The surface this nanobody covers is a patch of strands and loops on the small nuclear ribonucleoprotein Sm D2, a core component of the spliceosome. Every structure and outcome here is a computer's prediction of the interface, not a laboratory measurement.

Target sequence: MAQAPNPTVDELEKKEEDEYRTGPLSVLTQSVKTNGQVLINCRNNHKLLARVKAFDRHCNMILENVKEMWTEIPKTGKGQKASRPVNKDRFVSKMFLRGDSVIMVLRNPK

Starting nanobody: DVQLQASGGGSVQAGGSLRLSCVASQNIVSVKIMGWYRQVPGSQRERVALIYDDVTDYAGSVEGRFTISRDNAKNSIYLQMNNLKPEDSAVYYCRASDLSDYWGQGTQVTVSS

Computed backbone of the complex, before any changes:
Amino acid sequence: MAQAPNPTVDELEKKEEDEYRTGPLSVLTQSVKTNGQVLINCRNNHKLLARVKAFDRHCNMILENVKEMWTEIPKTGKGQKASRPVNKDRFVSKMFLRGDSVIMVLRNPK
Amino acid sequence: DVQLQASGGGSVQAGGSLRLSCVASQNIVSVKIMGWYRQVPGSQRERVALIYDDVTDYAGSVEGRFTISRDNAKNSIYLQMNNLKPEDSAVYYCRASDLSDYWGQGTQVTVSS
């Protein structure tokens, strides 16, 4: 039906704080609270699908059940053109991810 | 409020060892990312070592020489510093972190040649 028609100053400040927390920190908070997965794009062109055990405001993270994924282009030993890209992955049970390695953090909706 | 008390600094010859301690006022060591940073006057604080649970991270310049550890029962973390070098001279700060940063007052480490 209708929202509250006249929000107080405190309500507006709370809304603004919630909006400031819609970036990577909000996604990490939700992952810790719900034990949900996130997808993390890293600066080494690797992607991590993981659950976040803990994090800080600098996006340093403790990750669990990590699927690390990346793409390689096999090199030929004869100077011929490289073949098509090959997708690689590996599993890591627990790791520390430095926040300065993080480009983007996305919720895993599915 | 979270308060952190760092201690254990001092003067030592190169090649020597020191052990730093950081005691938290509340039971936070098991639930926050804890760590040590250091600062030389005129420079930004730099990461030395971080710990959460049994997972650690070290700056490359101290890896193999420094060891961070924690004692949840004493609400404390430690930094064992071995094979100290003059470039390790700095004020060392304990930090606890989640959505906020909490800093101790620092303890001076001086390594002479």
């Amino acid at each position: 039906m209708a929202q509250a028609p006249n929000p107080t100053v405190d309500e507006l400040e709370k809304k603004e704080e919630d909006e400031y927390r819609t970036g990577p920190l909000s996604v990490l908070t939700q992952s810790v609270k719900t034990n949900g997965q996130v997808l993390i794009n890293c600066r080494n062109n690797h992607k991590l699908l993981a659950r976040v055990k803990a994090f800080d405001r600098h996006c340093n993270m403790i990750l669990e059940n990590v699927k690390e994924m990346w793409t390689e282009i096999p090199k030929t030993g004869k100077g011929q053109k490289a073949s098509r890209p090959v997708n690689k992955d590996r599993f890591v049970s627990k790791m520390f991810l430095r926040g300065d390695s993080v480009i983007m953090v996305l919720r895993n909706p599915k | 409020d979270v308060q952190l008390q760092a201690s254990g600094g001092g003067s030592v010859q190169a090649g020597g060892s020191l052990r730093l301690s950081c005691v938290a006022s509340q039971n936070i060591v098991s639930v926050k990312i804890m760590g040590w940073y250091r600062q030389v006057p005129g420079s930004q604080r730099e990461r030395v070592a971080l710990i959460y649970d049994d997972v650690t991270d070290y700056a490359g310049s101290v890896e193999g020489r420094f060891t961070i550890s924690r004692d949840n029962a004493k609400n404390s973390i430690y930094l064992q510093m071995n094979n100290l070098k003059p470039e390790d001279s700095a004020v060392y700060y304990c930090r606890a972190s989640d959505l906020s940063d909490y800093w101790g007052q620092g303890t001076q480490v001086t390594v002479s040649s």

Residues are numbered sequentially along each chain, not by an antibody scheme. All mutations are in the binder, and each variant is built on and compared with the current lead, the best design so far.

## Variant 1: CDR1

Q: What does V31K do to the binder's predicted affinity?

A: Raises it, and this variant becomes the current lead. Neither valine nor lysine touches the target consistently, so the contacts leave the gain unexplained.

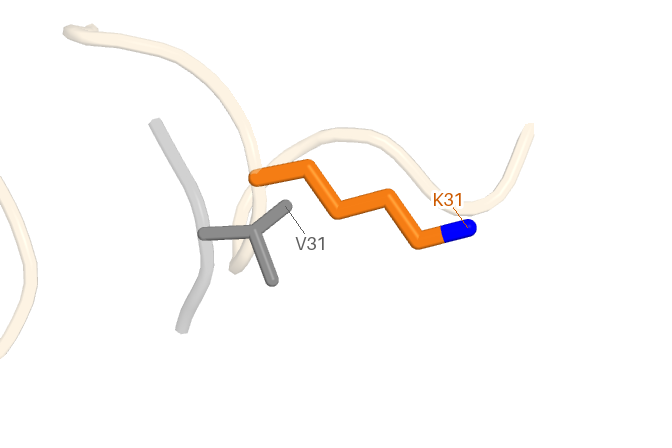
V31K, with no target residue near enough to draw; close-ups show old side chains in gray, new ones in orange and target residues in blue. These views use one predicted model apiece and draw its polar contacts as dashes; the discussion ignores those that don't recur across predictions.

## Variant 2: CDR2 and CDR3

Q: Would you expect D57E, D98T and D101L to loosen the binder's hold?

A: Yes, the predicted hold loosens sharply. In the current lead, binder D57 rests on target F96 and R98, binder D98 makes a backbone hydrogen bond with target R57, and binder D101 hydrogen-bonds to target H58. Leucine cannot supply that last side-chain bond, but no reliable pose emerges and the blame cannot be divided.

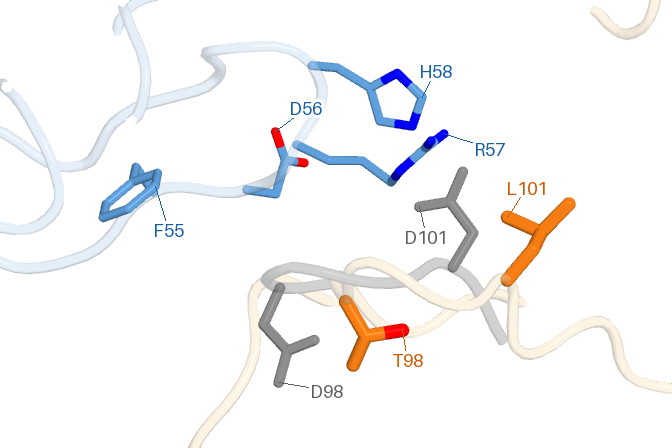
D98T and D101L laid onto the earlier pose, near target F55, D56, R57 and H58.

## Variant 3: CDR2

Q: Does Y52F help or hurt?

A: It hurts predicted binding. Binder Y52 lies against target K53, A54 and I62. Phenylalanine keeps A54 and I62 but loses K53, suggesting that the tyrosine hydroxyl extends the ring's reach to the lysine.

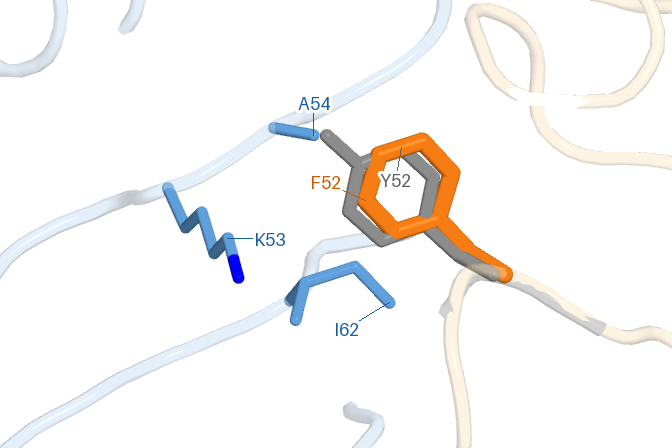
Y52F beside target K53, A54 and I62.

## Variant 4: CDR2

Q: What does Y52N do to affinity?

A: Lowers it greatly in the prediction, leaving no trustworthy pose. Asparagine is polar but short, and probably cannot cover target A54 and I62 as a ring does.

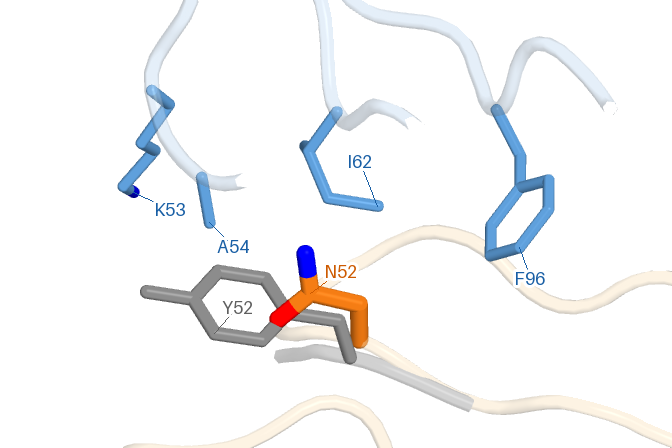
Y52N laid onto the earlier pose, near target K53, A54, I62 and F96.

## Variant 5: CDR2

Q: Would you expect Y52D to loosen the hold?

A: Yes, the modelled hold is far looser, with no dependable placement. An acid might seem to suit target K53, but it likely sacrifices the ring's packing and puts a charge beside nonpolar I62.

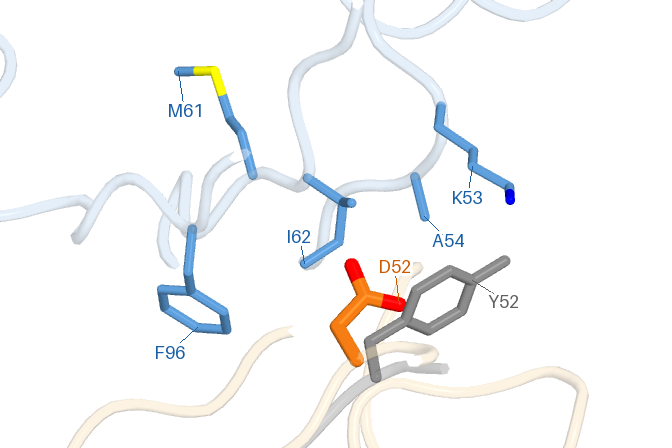
Y52D laid onto the earlier pose, near target K53, A54, I62 and F96.

## Variant 6: CDR2 and CDR3

Q: Do Y52D, D98E and S100K together help or hurt?

A: They hurt predicted binding badly, and no clear pose remains. The mutations alter the residues facing target I62, R57 and E16, the last a hydrogen-bond partner of binder S100. Y52D is very damaging alone, so little can be inferred about its companions.

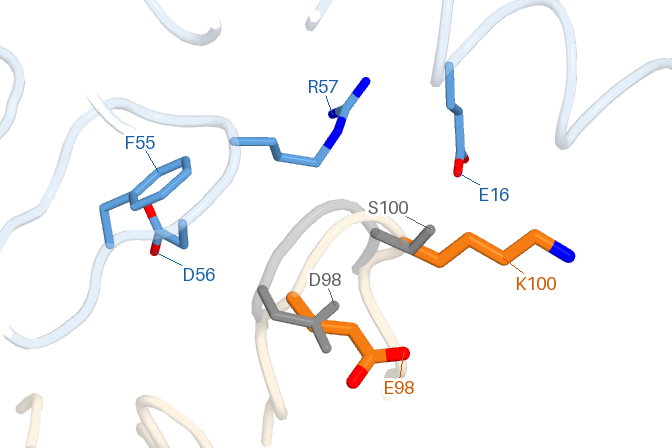
D98E and S100K laid onto the earlier pose, near target E16, F55, D56 and R57.

## Variant 7: CDR2

Q: What does L50M do to affinity?

A: Raises the predicted affinity, so the current lead now carries V31K and L50M. Leucine touches target F96; the longer, more flexible methionine also reaches N60, plausibly filling the space better. Elsewhere, binder V55 gains contact with target I62 and binder W103 with target Q3, while binder D101 slips off target R57.

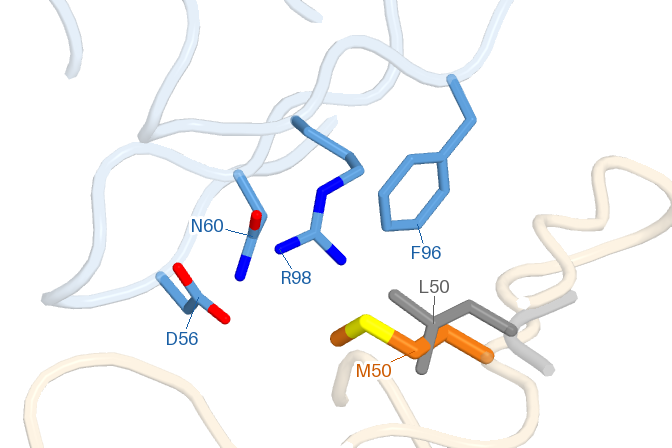
L50M among target D56, N60, F96 and R98.

## Variant 8: CDR1

Q: Would you expect K32M to loosen the hold?

A: Yes, it is predicted to loosen. Neither side chain has a lasting target contact, though binder W103 leaves target Q3. The lost positive charge may matter near the target's acidic helix, but the contacts do not establish this.

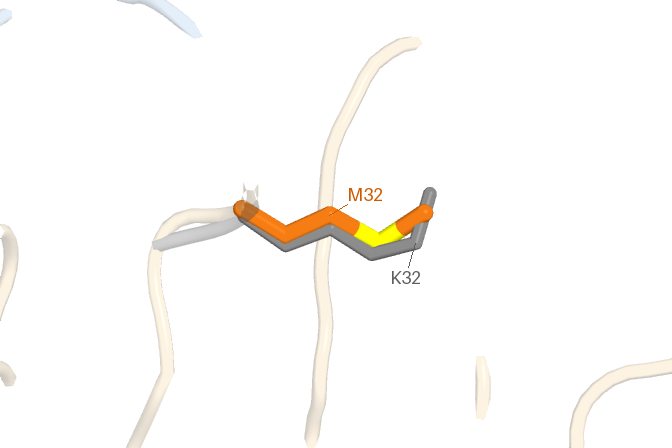
K32M, with no target residue near enough to draw.

## Variant 9: CDR3

Q: Does D98G help or hurt?

A: It hurts computed binding. Glycine keeps the backbone hydrogen bond with target R57, but the pose shifts and binder W103 loses target Q3. A more flexible loop is one possible cause.

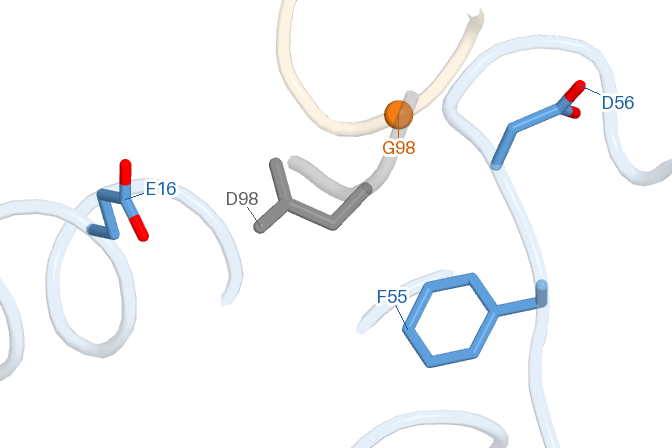
D98G near target E16, F55 and D56.

## Variant 10: CDR1 and CDR2

Q: What do I33T, Y52W and D53R do to affinity?

A: Lower it steeply in the prediction, with no credible pose. Threonine makes the group against target F55 and F96 smaller and more polar, tryptophan adds bulk by target I62, and arginine reverses a charge paired with target K53 and K94. Any of these could be responsible.

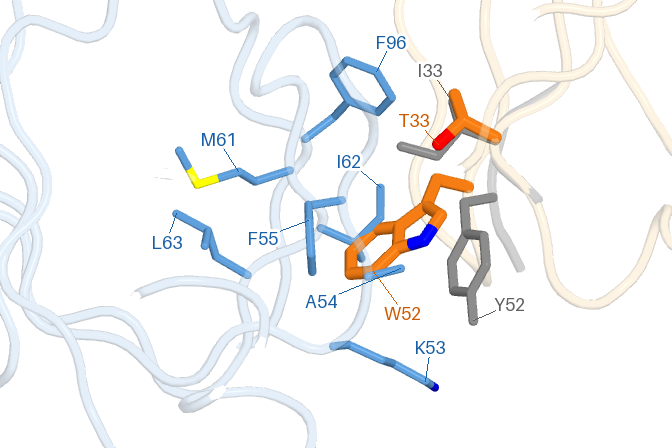
Y52W and I33T laid onto the earlier pose, near target K53, A54, F55, I62 and F96.

## Variant 11: CDR3

Q: Would you expect D98N to loosen the hold?

A: Yes, the predicted hold loosens greatly. The backbone hydrogen bond with target R57 disappears, and asparagine bonds to target E16 instead. Binder K32 also pairs with E16, and binder V2 meets target L12. These new helix contacts apparently do not make up for the original arrangement.

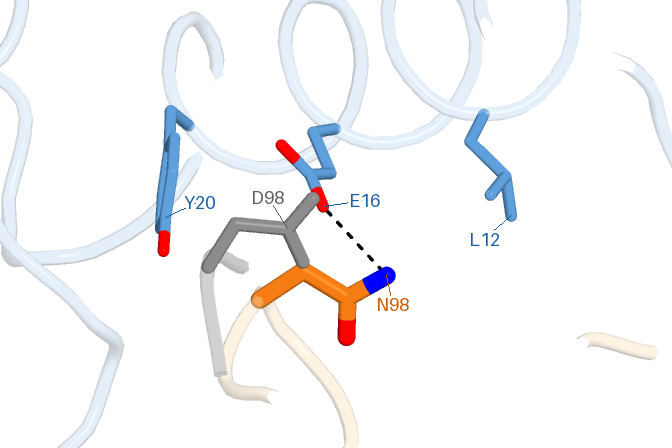
D98N near target L12, E16 and Y20, with the old binder laid onto the new pose.

## Variant 12: CDR3

Q: Does S100R help or hurt?

A: Neither; predicted binding holds steady and the current lead stays. Serine only grazes target P7, L12, K15 and R57, whereas arginine forms a salt bridge with target E13. Binder D101 regains target R57 as binder W103 loses target Q3. An exposed ion pair may earn little because water competes for both charges.

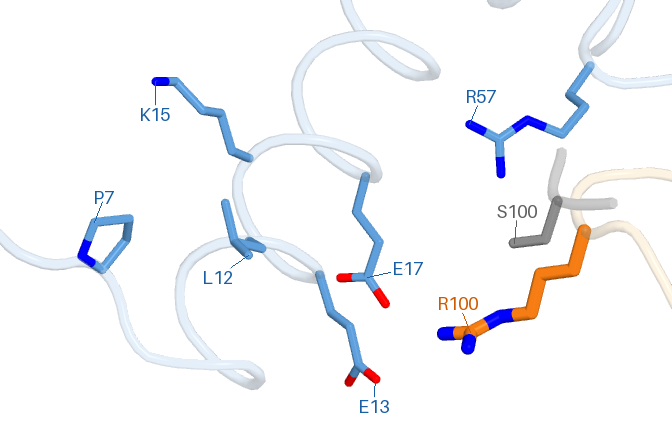
S100R near target P7, L12, E13, K15 and R57.

## Variant 13: CDR2 and CDR3

Q: What do Y52L, L99F and S100R do to affinity?

A: Lower the modelled affinity considerably. Binder F99 lies against target E17 and Y20, and binder R100 pairs with target E13 and E16. However, binder L52 keeps only target I62, giving up K53 and A54. Earlier results at position 52 make Y52L the likely culprit, though it is not isolated.

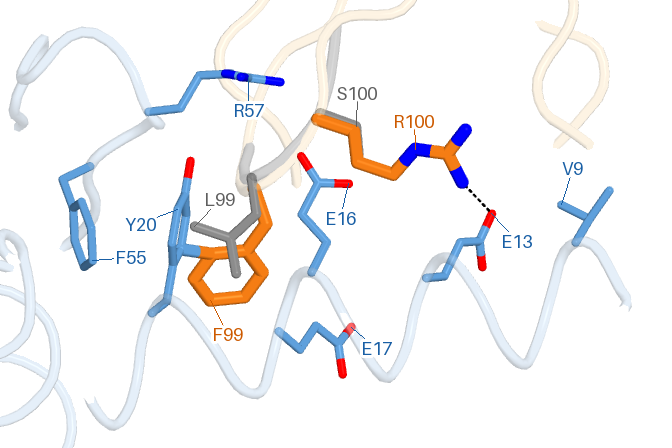
L99F and S100R near target E13, E16, E17, Y20 and F55.

## Variant 14: CDR3

Q: Would you expect L99R to loosen the hold?

A: No, the predicted hold is essentially unchanged, and the mutation is not kept. Leucine touches target E16 and Y20; arginine retains Y20, perhaps through its long carbon stem, but forms no salt bridge with the nearby acids.

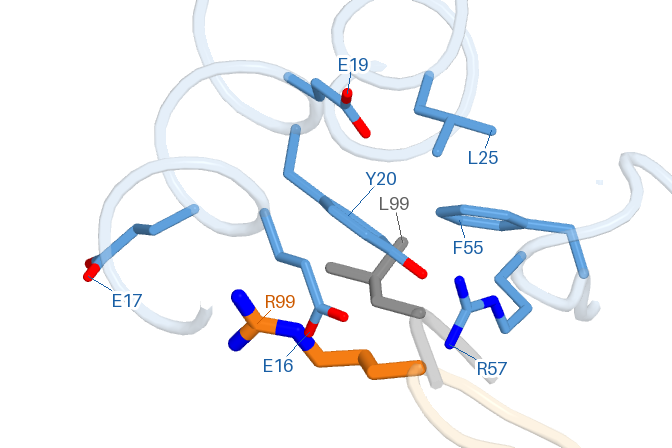
L99R near target E16, E17, E19 and Y20.

## Variant 15: CDR2 and CDR3

Q: Do V55L, D98G and S100R together help or hurt?

A: They help predicted binding, and all enter the current lead. Binder L55 meets target I62, K94, M95 and F96, as valine did, perhaps more snugly. Binder G98 keeps the backbone bond with target R57, and binder R100 forms a salt bridge with target E16. The pose shifts, bringing binder L99 onto target F55. Alone, D98G is unfavorable and S100R neutral, but V55L is never tested separately, so the credit belongs to the combination.

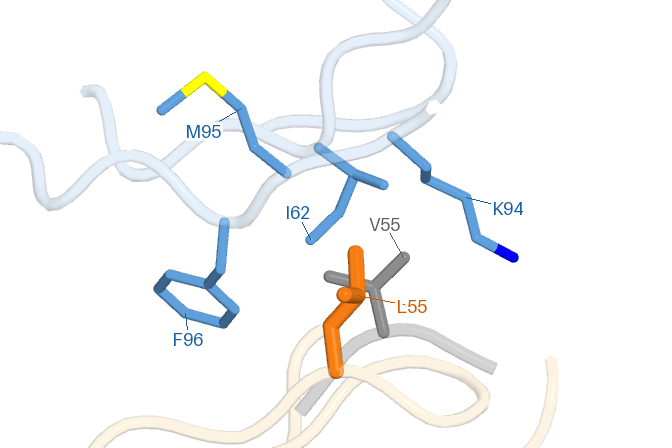
V55L against target I62, K94, M95 and F96.

## Variant 16: CDR1, CDR2 and CDR3

Q: What do I33V, D53G and S97T do to affinity?

A: Lower it sharply in the prediction, leaving the pose unresolved. Valine shortens the side chain against target F55 and F96, glycine removes the acid paired with target K53 and K94, and threonine may crowd target D56, serine's hydrogen-bond partner. Their effects cannot be separated.

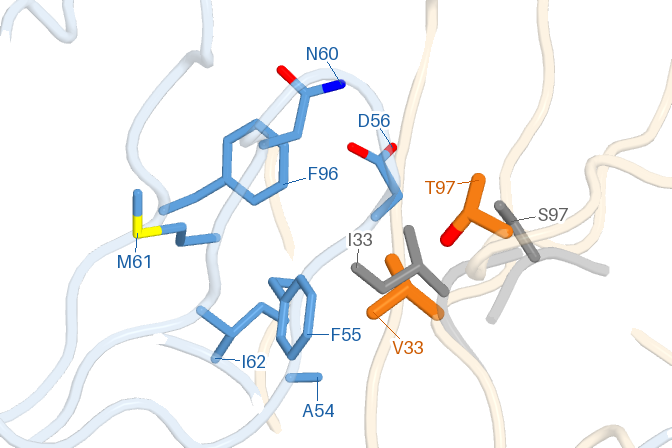
I33V and S97T near target F55, D56, N60 and F96.

## Variant 17: CDR2 and CDR3

Q: Would you expect D54L, D101E and Y102L to loosen the hold?

A: Yes, the computed hold is much looser, with no convincing pose. D54L removes a salt bridge with target K94, and D101E lengthens the acid bonded to target H58. Binder Y102 only brushes target L12, making the other mutations likelier, though unproven, causes.

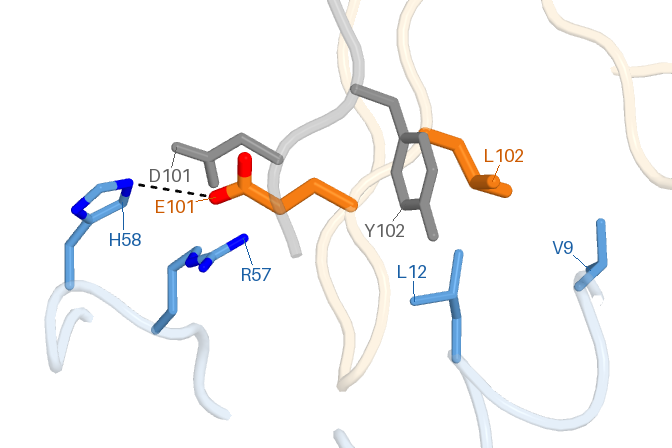
D101E and Y102L near target V9, L12, R57 and H58.

## Variant 18: CDR3

Q: Does L99F help or hurt?

A: Neither; predicted binding is about level, so leucine stays. Phenylalanine preserves the contacts with target E16, F55 and R57 and adds E17 and Y20. Touching more of the helix brings no evident benefit.

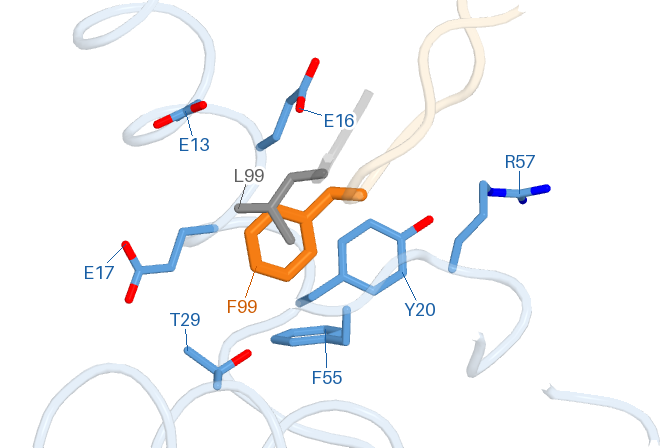
L99F near target E16, E17, Y20, F55 and R57.

## What the target wants

The best design is variant 15, carrying V31K, L50M, V55L, D98G and S100R. It is predicted to bind far better than the starting nanobody, although confidence in its interface is only moderate.

Final sequence: DVQLQASGGGSVQAGGSLRLSCVASQNIVSKKIMGWYRQVPGSQRERVAMIYDDLTDYAGSVEGRFTISRDNAKNSIYLQMNNLKPEDSAVYYCRASGLRDYWGQGTQVTVSS

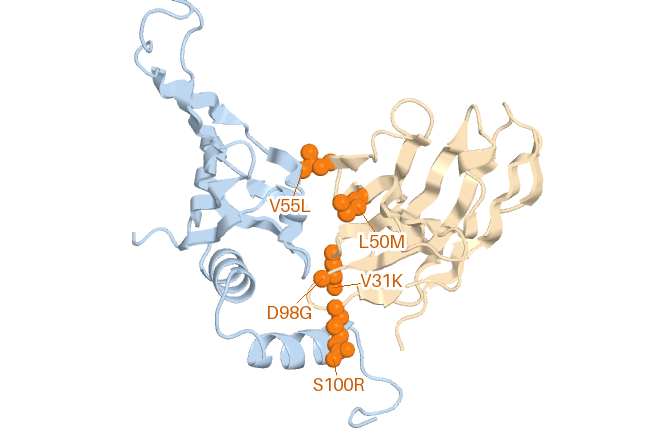
The final complex, with the target in pale blue, the binder in pale orange and side chains that differ from the start as orange spheres.

The predictions favor nonpolar cover for target F55, I62 and F96, supplied by binder I33, M50 and L55, with tyrosine at binder position 52 spanning target K53, A54 and I62. Around this core, the favored design sets binder D53 and D54 against target K94, binder R95 and S97 against target D56, and binder D101 against target H58, though none of these is tested singly. Lysine is preferred at binder positions 31 and 32, for uncertain reasons.

Binder position 99 tolerates leucine, phenylalanine or arginine, and position 100 serine or arginine; extra helix contacts from either earn little alone. Position 98 depends on context, with glycine favored only alongside L55 and R100. The predictions argue against replacing binder Y52, especially with a small polar residue, and against giving up the backbone hydrogen bond between binder position 98 and target R57.